Designing a minibinder for a greasy groove with a charged rim

Some binding sites ask for two kinds of chemistry at once. This one, on a flavodoxin domain-containing protein from Eubacteriales, has a groove lined with leucine, isoleucine, methionine and aromatic side chains, which favor nonpolar partners. Around it lie lysines, which favor acidic ones, and loops rich in asparagine and glutamine, which can form hydrogen bonds. A binder has to fill the groove without burying a charge in the wrong place, and meet the rim without relying on contacts that water could easily replace. Proteins of the flavodoxin family are best known for carrying electrons with the help of a bound flavin.

No binding was measured for anything described here: the structures and the effects of the mutations are all computed predictions.

Target sequence: MKAIIYESNTGSTKQYAEMLSEKLGVPAYSLKEACRKLPKDEEAIFLGWIFANKIQGLKKALKRWNILCVGAVGMNLSNDKYIEILKGANPMDVPLFYMRGRLDLKKLKWLQRKLLETIRTDLEKQNKPGTEEMIDVLKNGCDYVSEEMLKEMIAFILMNQ

Starting design: DDDDDDDDDDEEFAKKKKKLRKLVKSTDYLSKKVVKQMLKFIKKVPDDDDDDDIAMLEILYDLINQLYLLQQQ

Here is the predicted structure of the unmutated complex.
């Protein structure tokens, strides 16, 4: 495996790529950098952020390089139905690992924060089962970026090298 | 050539906004007043690649999609 390729929006995916680069001893490239620096068909792993159930940059990476496995970075709780939806929406023949990212409320614009507070308050009033962590994330933000999130992906990479 | 991918992202972005609006309209977990506020916000986001607006839409999408999955239980 020659490189880690990532597509990042708010930085969580880049941070995971940098953590993997340090642990595995290979360079991490953004998708744009990899197009310039990593030869076609080279062996790599791909990390992308999730938007509308689509792992951003994945289709291009699968087409261009020999991707061993995929990491998908998202904000919400993992569950088996969500992982099934991701797999169905993102065709691939390699393993998918889901990692939770970061929500930094201080980086949001004031009107964006006000909307999230409005949603949080409405969820609190409704108090339906299963919304407890979502309410907490909307109140306090979150930072789930950690080496523990990478443990299964690293184990797969090491076993298949 | 790097230029090949940018036009596809813009078209896909507009489709993602449309999908988000549909999910927001269908949720039972939020009051109609809050749904209306969300739809107004989503409508005002331009169809371009402003990173801050994309980050907010990502947050809203993940939130509403998780609510949708709860409703399917």

The starting design is a 73-residue bundle of three helices. Helix 3 carries most of the modelled interface. Its I54, L57 and Y61 face the target's W49, F51 and A52, while its M56, I59, L60 and L63 reach the target's leucine-rich helices. Helix 2 adds V34, M38 and F41. The loop between helices 1 and 2 places Y29, L30 and S31 near the target's D122, L123, K128 and T131. This design is the first baseline.

1. The first mutant carries two mutations on helix 3, Y to I at position 61 and L to Q at position 70. It is predicted to bind worse, so the baseline stays. In the baseline, Y61 lies against the target's F51 and A52; I61 keeps only F51. Q70 still touches the target's G130, as L70 did. Nearby, the binder's I54, L57 and L60 lose contacts with the target's W49, F51 and L115. Losing an aromatic ring beside F51 may be part of the cause, but the two mutations were not separated.

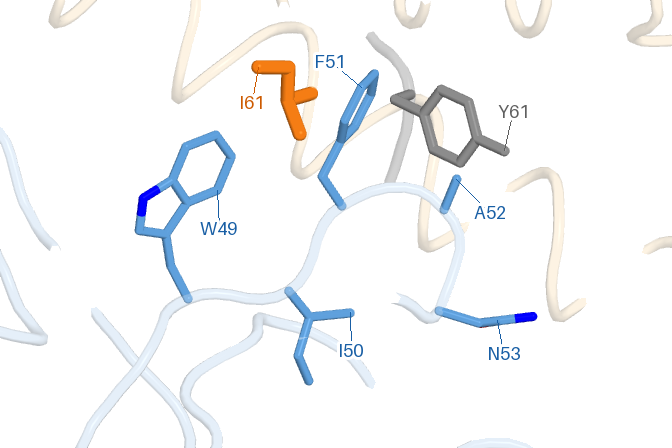
Close-up of Y to I at position 61, with the old side chain gray, the new one orange, and the target's W49, I50, F51, A52 and N53 blue. Each close-up shows one of several predicted models, with close polar atoms joined by dashes; the text follows the consensus of the predictions, so the two can differ.

2. Next comes D to L at position 62, on helix 3. This mutant is also predicted to bind worse and is set aside. The side chain of D62 hydrogen-bonds to the backbone of the target's M75. L62 cannot do that and rests against M75 instead, while the binder's I54 loses its contact with the target's W49. Leucine's bulk may fit poorly at this spot.

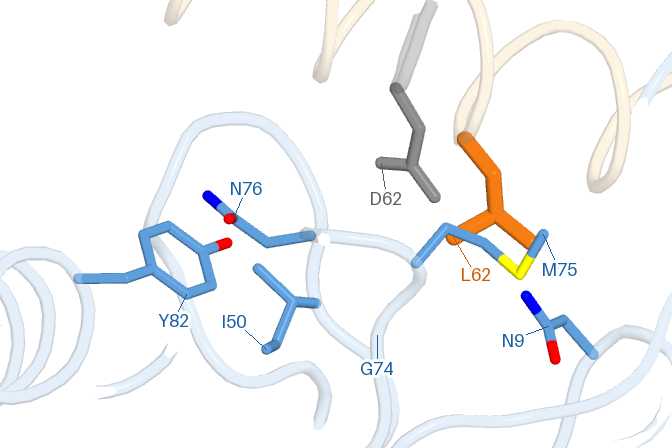
Close-up of D to L at position 62, near the target's N9, I50, G74, M75, N76 and Y82.

3. The same position now changes from D to T. The mutant is predicted to bind about as well as the baseline, which is kept. T62 gives up the hydrogen bond to the backbone of the target's M75, but it touches both M75 and N76. Threonine is smaller than leucine and still partly polar, and its extra contact with N76 may make up for the lost bond.

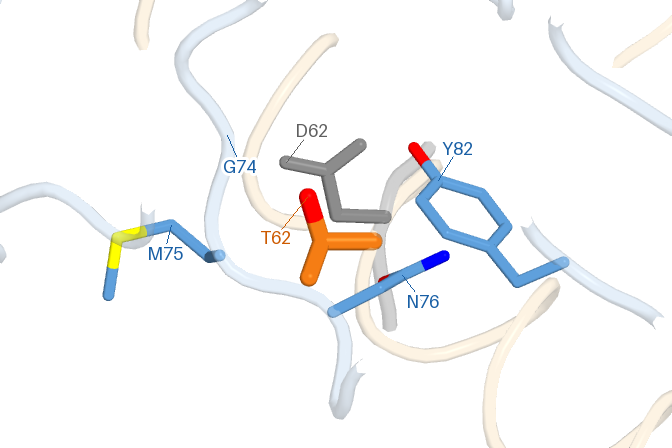
Close-up of D to T at position 62, near the target's G74, M75, N76 and Y82.

4. In the loop between helices 1 and 2, D changes to N at position 28. The prediction is essentially level with the baseline, which does not change. The contact here is a hydrogen bond from the binder's own backbone to the target's K128, and N28 keeps it. Because the side chain is not what makes this bond, losing its negative charge would be expected to matter little.

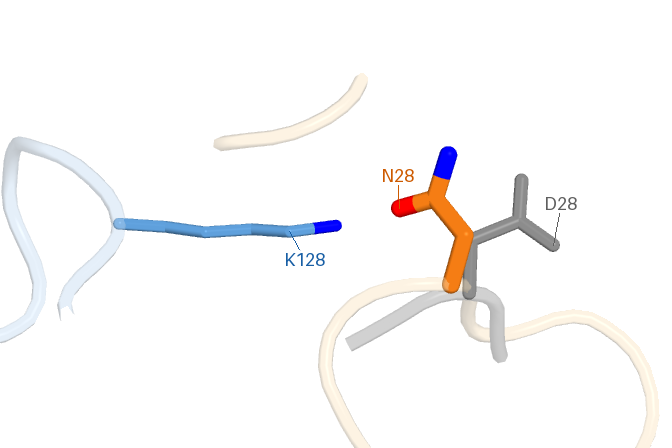
Close-up of D to N at position 28, beside the target's K128.

5. Near the start of helix 3, D changes to Q at position 53. This mutant is predicted to bind about equally well, and the baseline stands. D53 forms a salt bridge with the target's K109. Q53 has no charge to offer and comes only loosely near the target's Q112. One possible reason for the small effect is that the neighboring D52, also acidic, still touches K109.

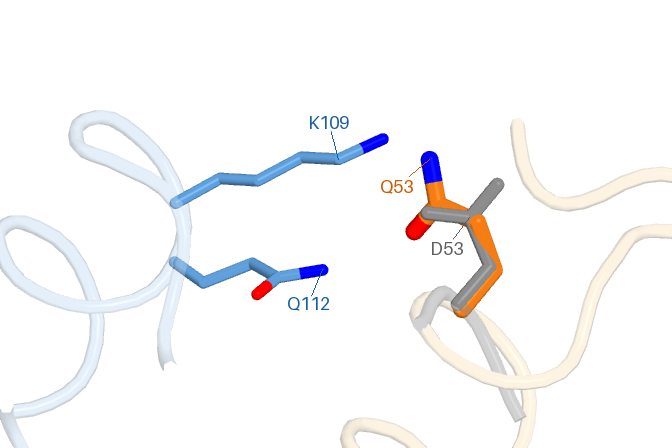
Close-up of D to Q at position 53, near the target's K109 and Q112.

6. Position 62 returns, this time from D to V. The mutant is predicted to bind much as the baseline does, and it is not carried forward. V62 loses the hydrogen bond to the backbone of the target's M75 but touches M75 and N76, as threonine did. The binder's E58 also shifts, leaving the target's W49 for F51 and hydrogen-bonding to the backbone of A52. Valine is nonpolar like leucine but smaller, so size looks a likelier problem for leucine than greasiness.

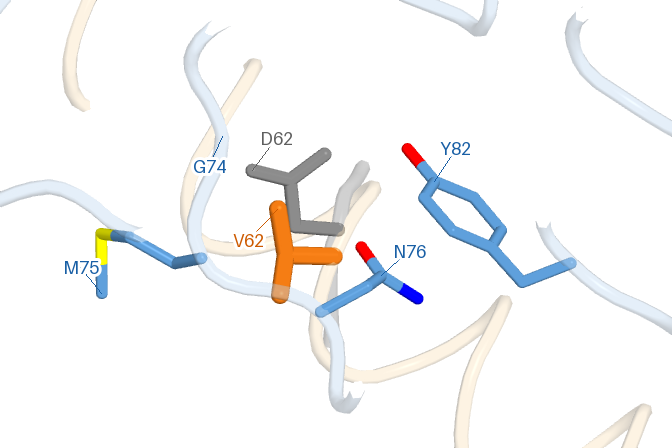
Close-up of D to V at position 62, near the target's G74, M75, N76 and Y82.

7. At the tail end of the binder, Q changes to T at position 73. The predicted binding does not move, and the baseline remains. Neither Q73 nor T73 holds any steady contact with the target. A residue that makes no lasting contact has little to lose, which probably explains the result.

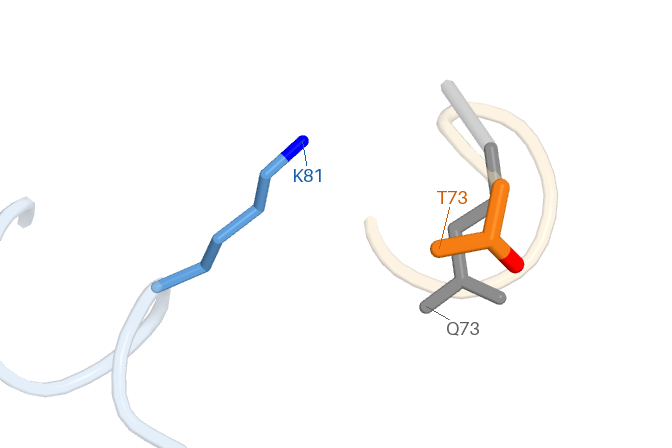
Close-up of Q to T at position 73, with the target's K81.

8. On helix 1, K changes to Y at position 16. This mutant is predicted to bind about as well, so the baseline is unchanged. K16 lies along the target's F51 and A52 and hydrogen-bonds to Q56. Y16 keeps the first two contacts, loses the bond and adds a contact with the target's K54. Elsewhere, the binder's E58 gains a hydrogen bond to the target's N9. An aromatic ring suits F51, which may offset the lost bond.

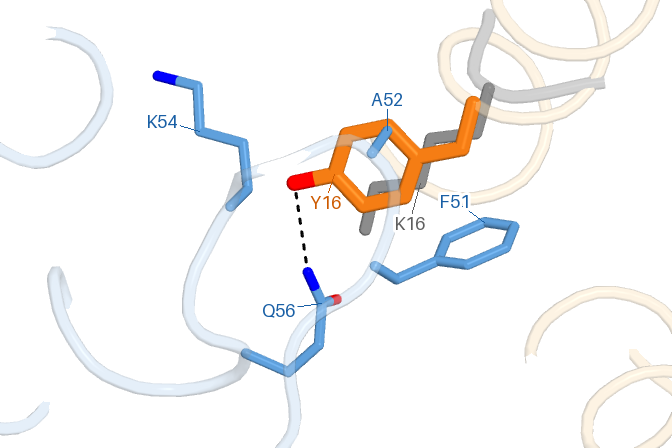
Close-up of K to Y at position 16, near the target's F51, A52, K54 and Q56.

9. Two methionines arrive together: L to M at position 60, on helix 3, and Q to M at position 73, in the tail. The pair is predicted to leave binding about where it was, and the baseline holds. M60 stays against the target's L115, just as L60 did, and M73 finds no steady contact. Around them, the binder's I59 gains the target's L108 while L63 loses L138. Leucine and methionine are both nonpolar and similar in size, which fits the small change.

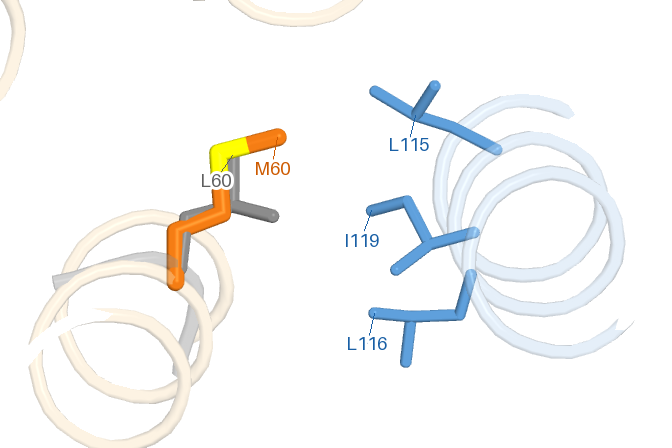
Close-up of L to M at position 60, near the target's L115, L116 and I119.

10. The next mutant combines Y to N at position 29, in the first loop, with L to K at position 70, near the end of helix 3. It is predicted to bind worse, and the baseline is retained. Y29 rests on the target's K128 and T131, but N29 only hovers near that region. K70 likewise has a looser hold on the target's G130 than L70 had. Asparagine is smaller and has no aromatic ring, which may weaken the loop's grip, though the share of each mutation is unknown.

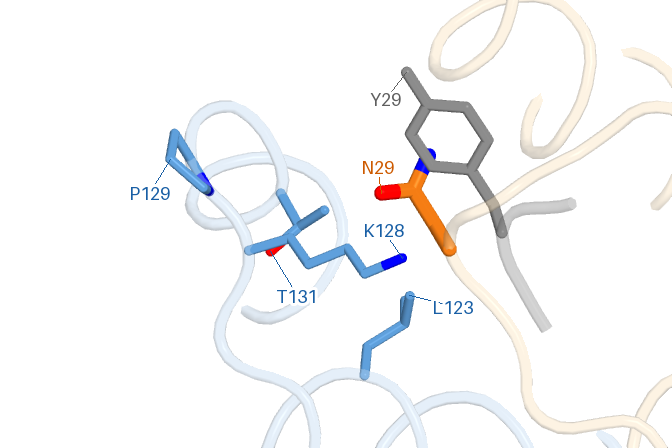
Close-up of Y to N at position 29, near the target's L123, K128, P129 and T131.

11. In the middle of helix 3, I changes to Q at position 59. The mutant is predicted to bind about as well as the baseline, which stays in place. I59 sits against the target's L103 and L116. Q59 turns to the target's T10 and W49 instead, and its side chain hydrogen-bonds to the backbone of R102. The surroundings rearrange too: the binder's K19, F41 and A55 gain contacts, while D52, I54 and M56 each lose one. The new polar contacts may pay for the nonpolar ones given up.

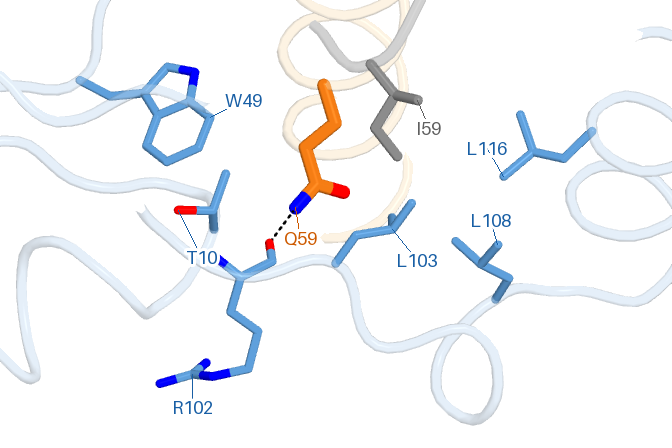
Close-up of I to Q at position 59, near the target's T10, W49, R102, L103, L108 and L116.

12. Two polar residues are replaced here, S to A at position 31, in the first loop, and Q to V at position 37, on helix 2. The mutant is predicted to bind far worse, and the baseline is kept. S31 hydrogen-bonds to the target's D122 through both its backbone and its side chain, while Q37 sits only loosely near L115 and T118. The model does not settle on a reliable placement for this mutant, so its new contacts cannot be read. Alanine cannot replace the serine side chain's hydrogen bond, which may contribute, but nothing here separates the two mutations.

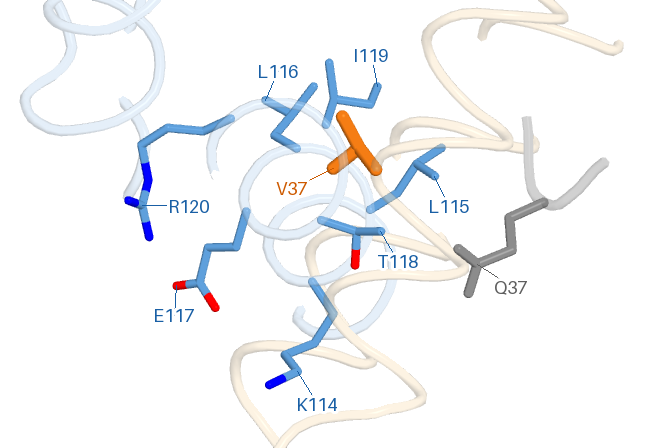
Close-up of Q to V at position 37, with the mutant laid onto the earlier design's pose, near the target's K114, L115, L116, E117, T118, I119 and R120.

13. Position 29 changes again, now from Y to W alone. This mutant is predicted to match the baseline closely, and the baseline is not replaced. W29 keeps the contacts that Y29 makes with the target's K128 and T131, although the backbone hydrogen bond from the binder's D28 to K128 disappears. Both residues are large and aromatic, which probably explains why the exchange costs so little.

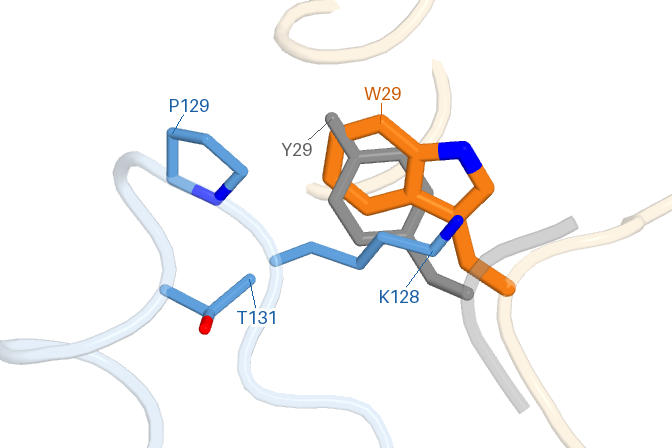
Close-up of Y to W at position 29, near the target's K128, P129 and T131.

14. At the start of helix 3, D changes to P at position 51. The mutant is predicted to bind better and becomes the new baseline. D51 was only loosely near the target's N9, whereas P51 forms a hydrogen bond to N9 through its backbone. The neighboring D52 loses its contact with the target's K109. The firmer link to N9 may outweigh that loss.

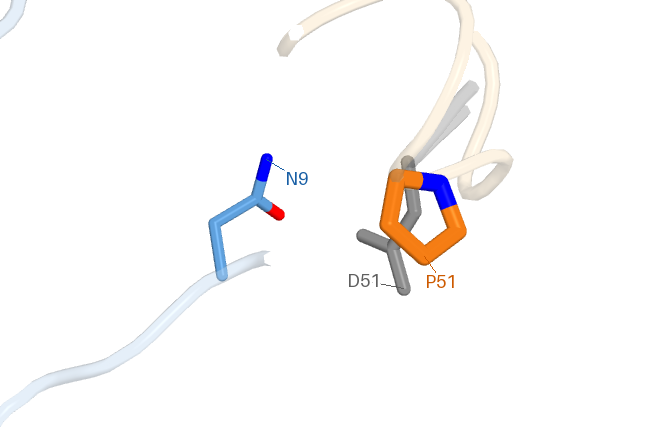
Close-up of D to P at position 51, beside the target's N9.

15. Working from the proline baseline, this mutant pairs I to Y at position 54 with L to V at position 57, both on helix 3. It is predicted to bind worse, so the proline design remains the baseline. I54 lies against the target's W49, while the larger Y54 is only loosely near W49 and N9. V57 still touches F51, as L57 did. The binder's P51 loses its hydrogen bond to N9, and D53 loses both its salt bridge with K109 and its hydrogen bond to Q112. Tyrosine may be too bulky for this spot, but the mutations were tried only as a pair.

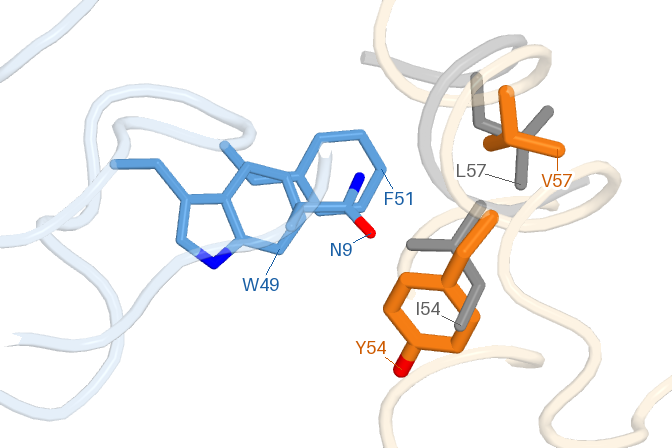
Close-up of I to Y at position 54 and L to V at position 57, near the target's N9, W49 and F51.

16. Two more helix 3 positions change together, M to I at position 56 and L to M at position 70. Predicted binding is about the same, and the baseline carries on. I56 keeps the target's Q112 and L116 but loses L115. M70 holds G130 and adds T131, while the binder's Q66 lets go of N76. All the residues exchanged are nonpolar, which may be why the gains and losses roughly balance.

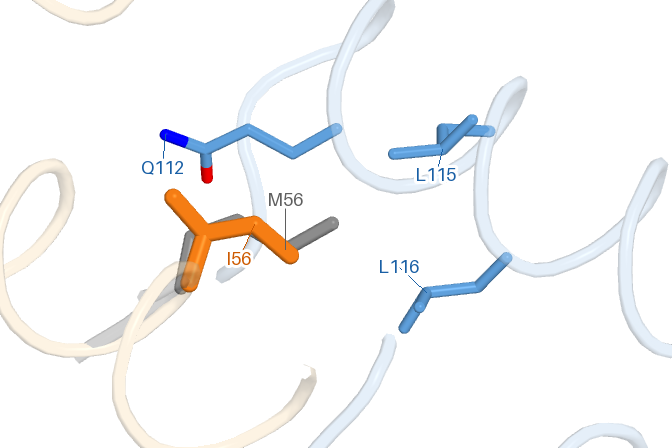
Close-up of M to I at position 56, near the target's Q112, L115 and L116.

17. This mutant brings in two isoleucines, D to I at position 52 and L to I at position 69, near opposite ends of helix 3. It is predicted to bind better than the proline design and takes over as the baseline. D52 had only loose contact with the target's T10, K107 and Q112, while I52 settles against L108 and K109. I69 keeps the contacts L69 had with K81 and Y82. The binder's I54 also gains F51, and I59 gains L108. A nonpolar side chain suits L108 better than a charged one, which may favor I52, but no mutant tests either mutation alone.

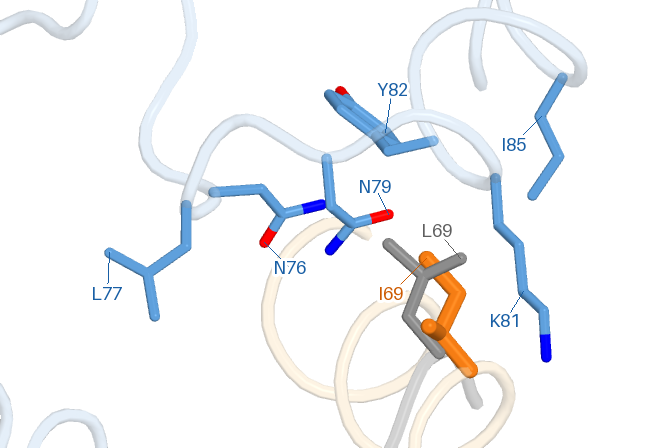
Close-up of L to I at position 69, near the target's N76, L77, N79, K81, Y82 and I85.

18. On the newest baseline, E changes to A at position 12, on helix 1, and F to Y at position 41, on helix 2. The mutant is predicted to bind about as well, and the baseline is left as it is. Position 12 has no steady contact before or after. Y41 keeps the target's Q112 and L115 and adds a hydrogen bond to Q112, while the binder's L60 loses L115. The added bond and the lost contact may cancel out.

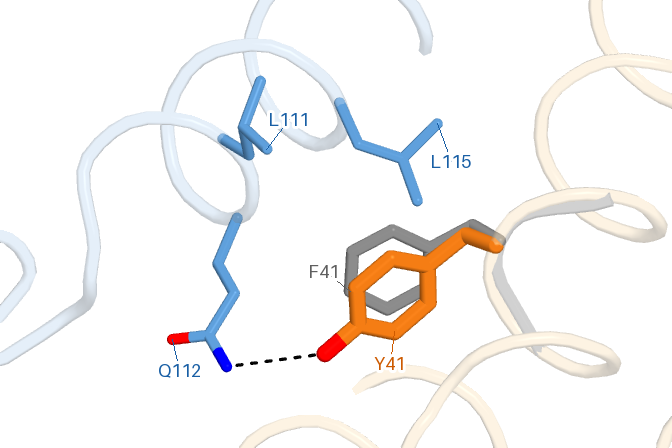
Close-up of F to Y at position 41, near the target's L111, Q112 and L115.

The best design overall is therefore the mutant from paragraph 17. It differs from the start by P51, I52 and I69, and is predicted to bind better than the starting design.

Final design: DDDDDDDDDDEEFAKKKKKLRKLVKSTDYLSKKVVKQMLKFIKKVPDDDDPIDIAMLEILYDLINQLYILQQQ

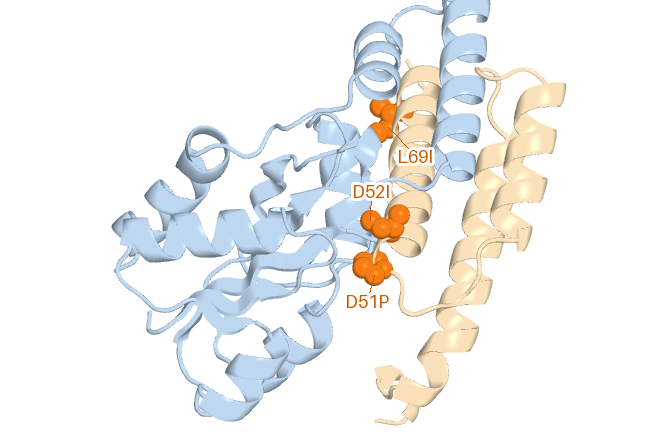
The whole final complex, with the target pale blue, the binder pale orange, and the side chains that differ from the start shown as orange spheres.

What does this target want from a binder? The predictions favor a third helix with a mostly nonpolar face. Near its start, proline at position 51 has the clearest support, since it was tested alone and gains a hydrogen bond to the target's N9. Isoleucine at 52, beside L108 and K109, looks favorable too, but it came together with isoleucine at 69. At 56 and 60, nonpolar replacements held level, each alongside a second mutation. Position 59 accepted even glutamine.

Around the target's W49 and F51, the predictions favor keeping isoleucine at 54, leucine at 57 and tyrosine at 61, although the changes there came in combinations. Position 62 accepts aspartate, threonine or valine next to M75 and N76, while leucine is best avoided. At 70, leucine or methionine seems safer than glutamine or lysine, but each of those polar residues came with the loss of a tyrosine elsewhere.

In the first loop, a large aromatic residue at 29 suits K128 and T131. Serine at 31 is worth keeping for its hydrogen bonds to D122, with the caution that its only replacement came together with a change at 37. On the charged rim, single acidic residues look less critical than the lysines might suggest: position 53 lost its salt bridge to K109 at little predicted cost. Positions 28 and 73 tolerated the changes tried, which makes them reasonable places to adjust other properties of the protein.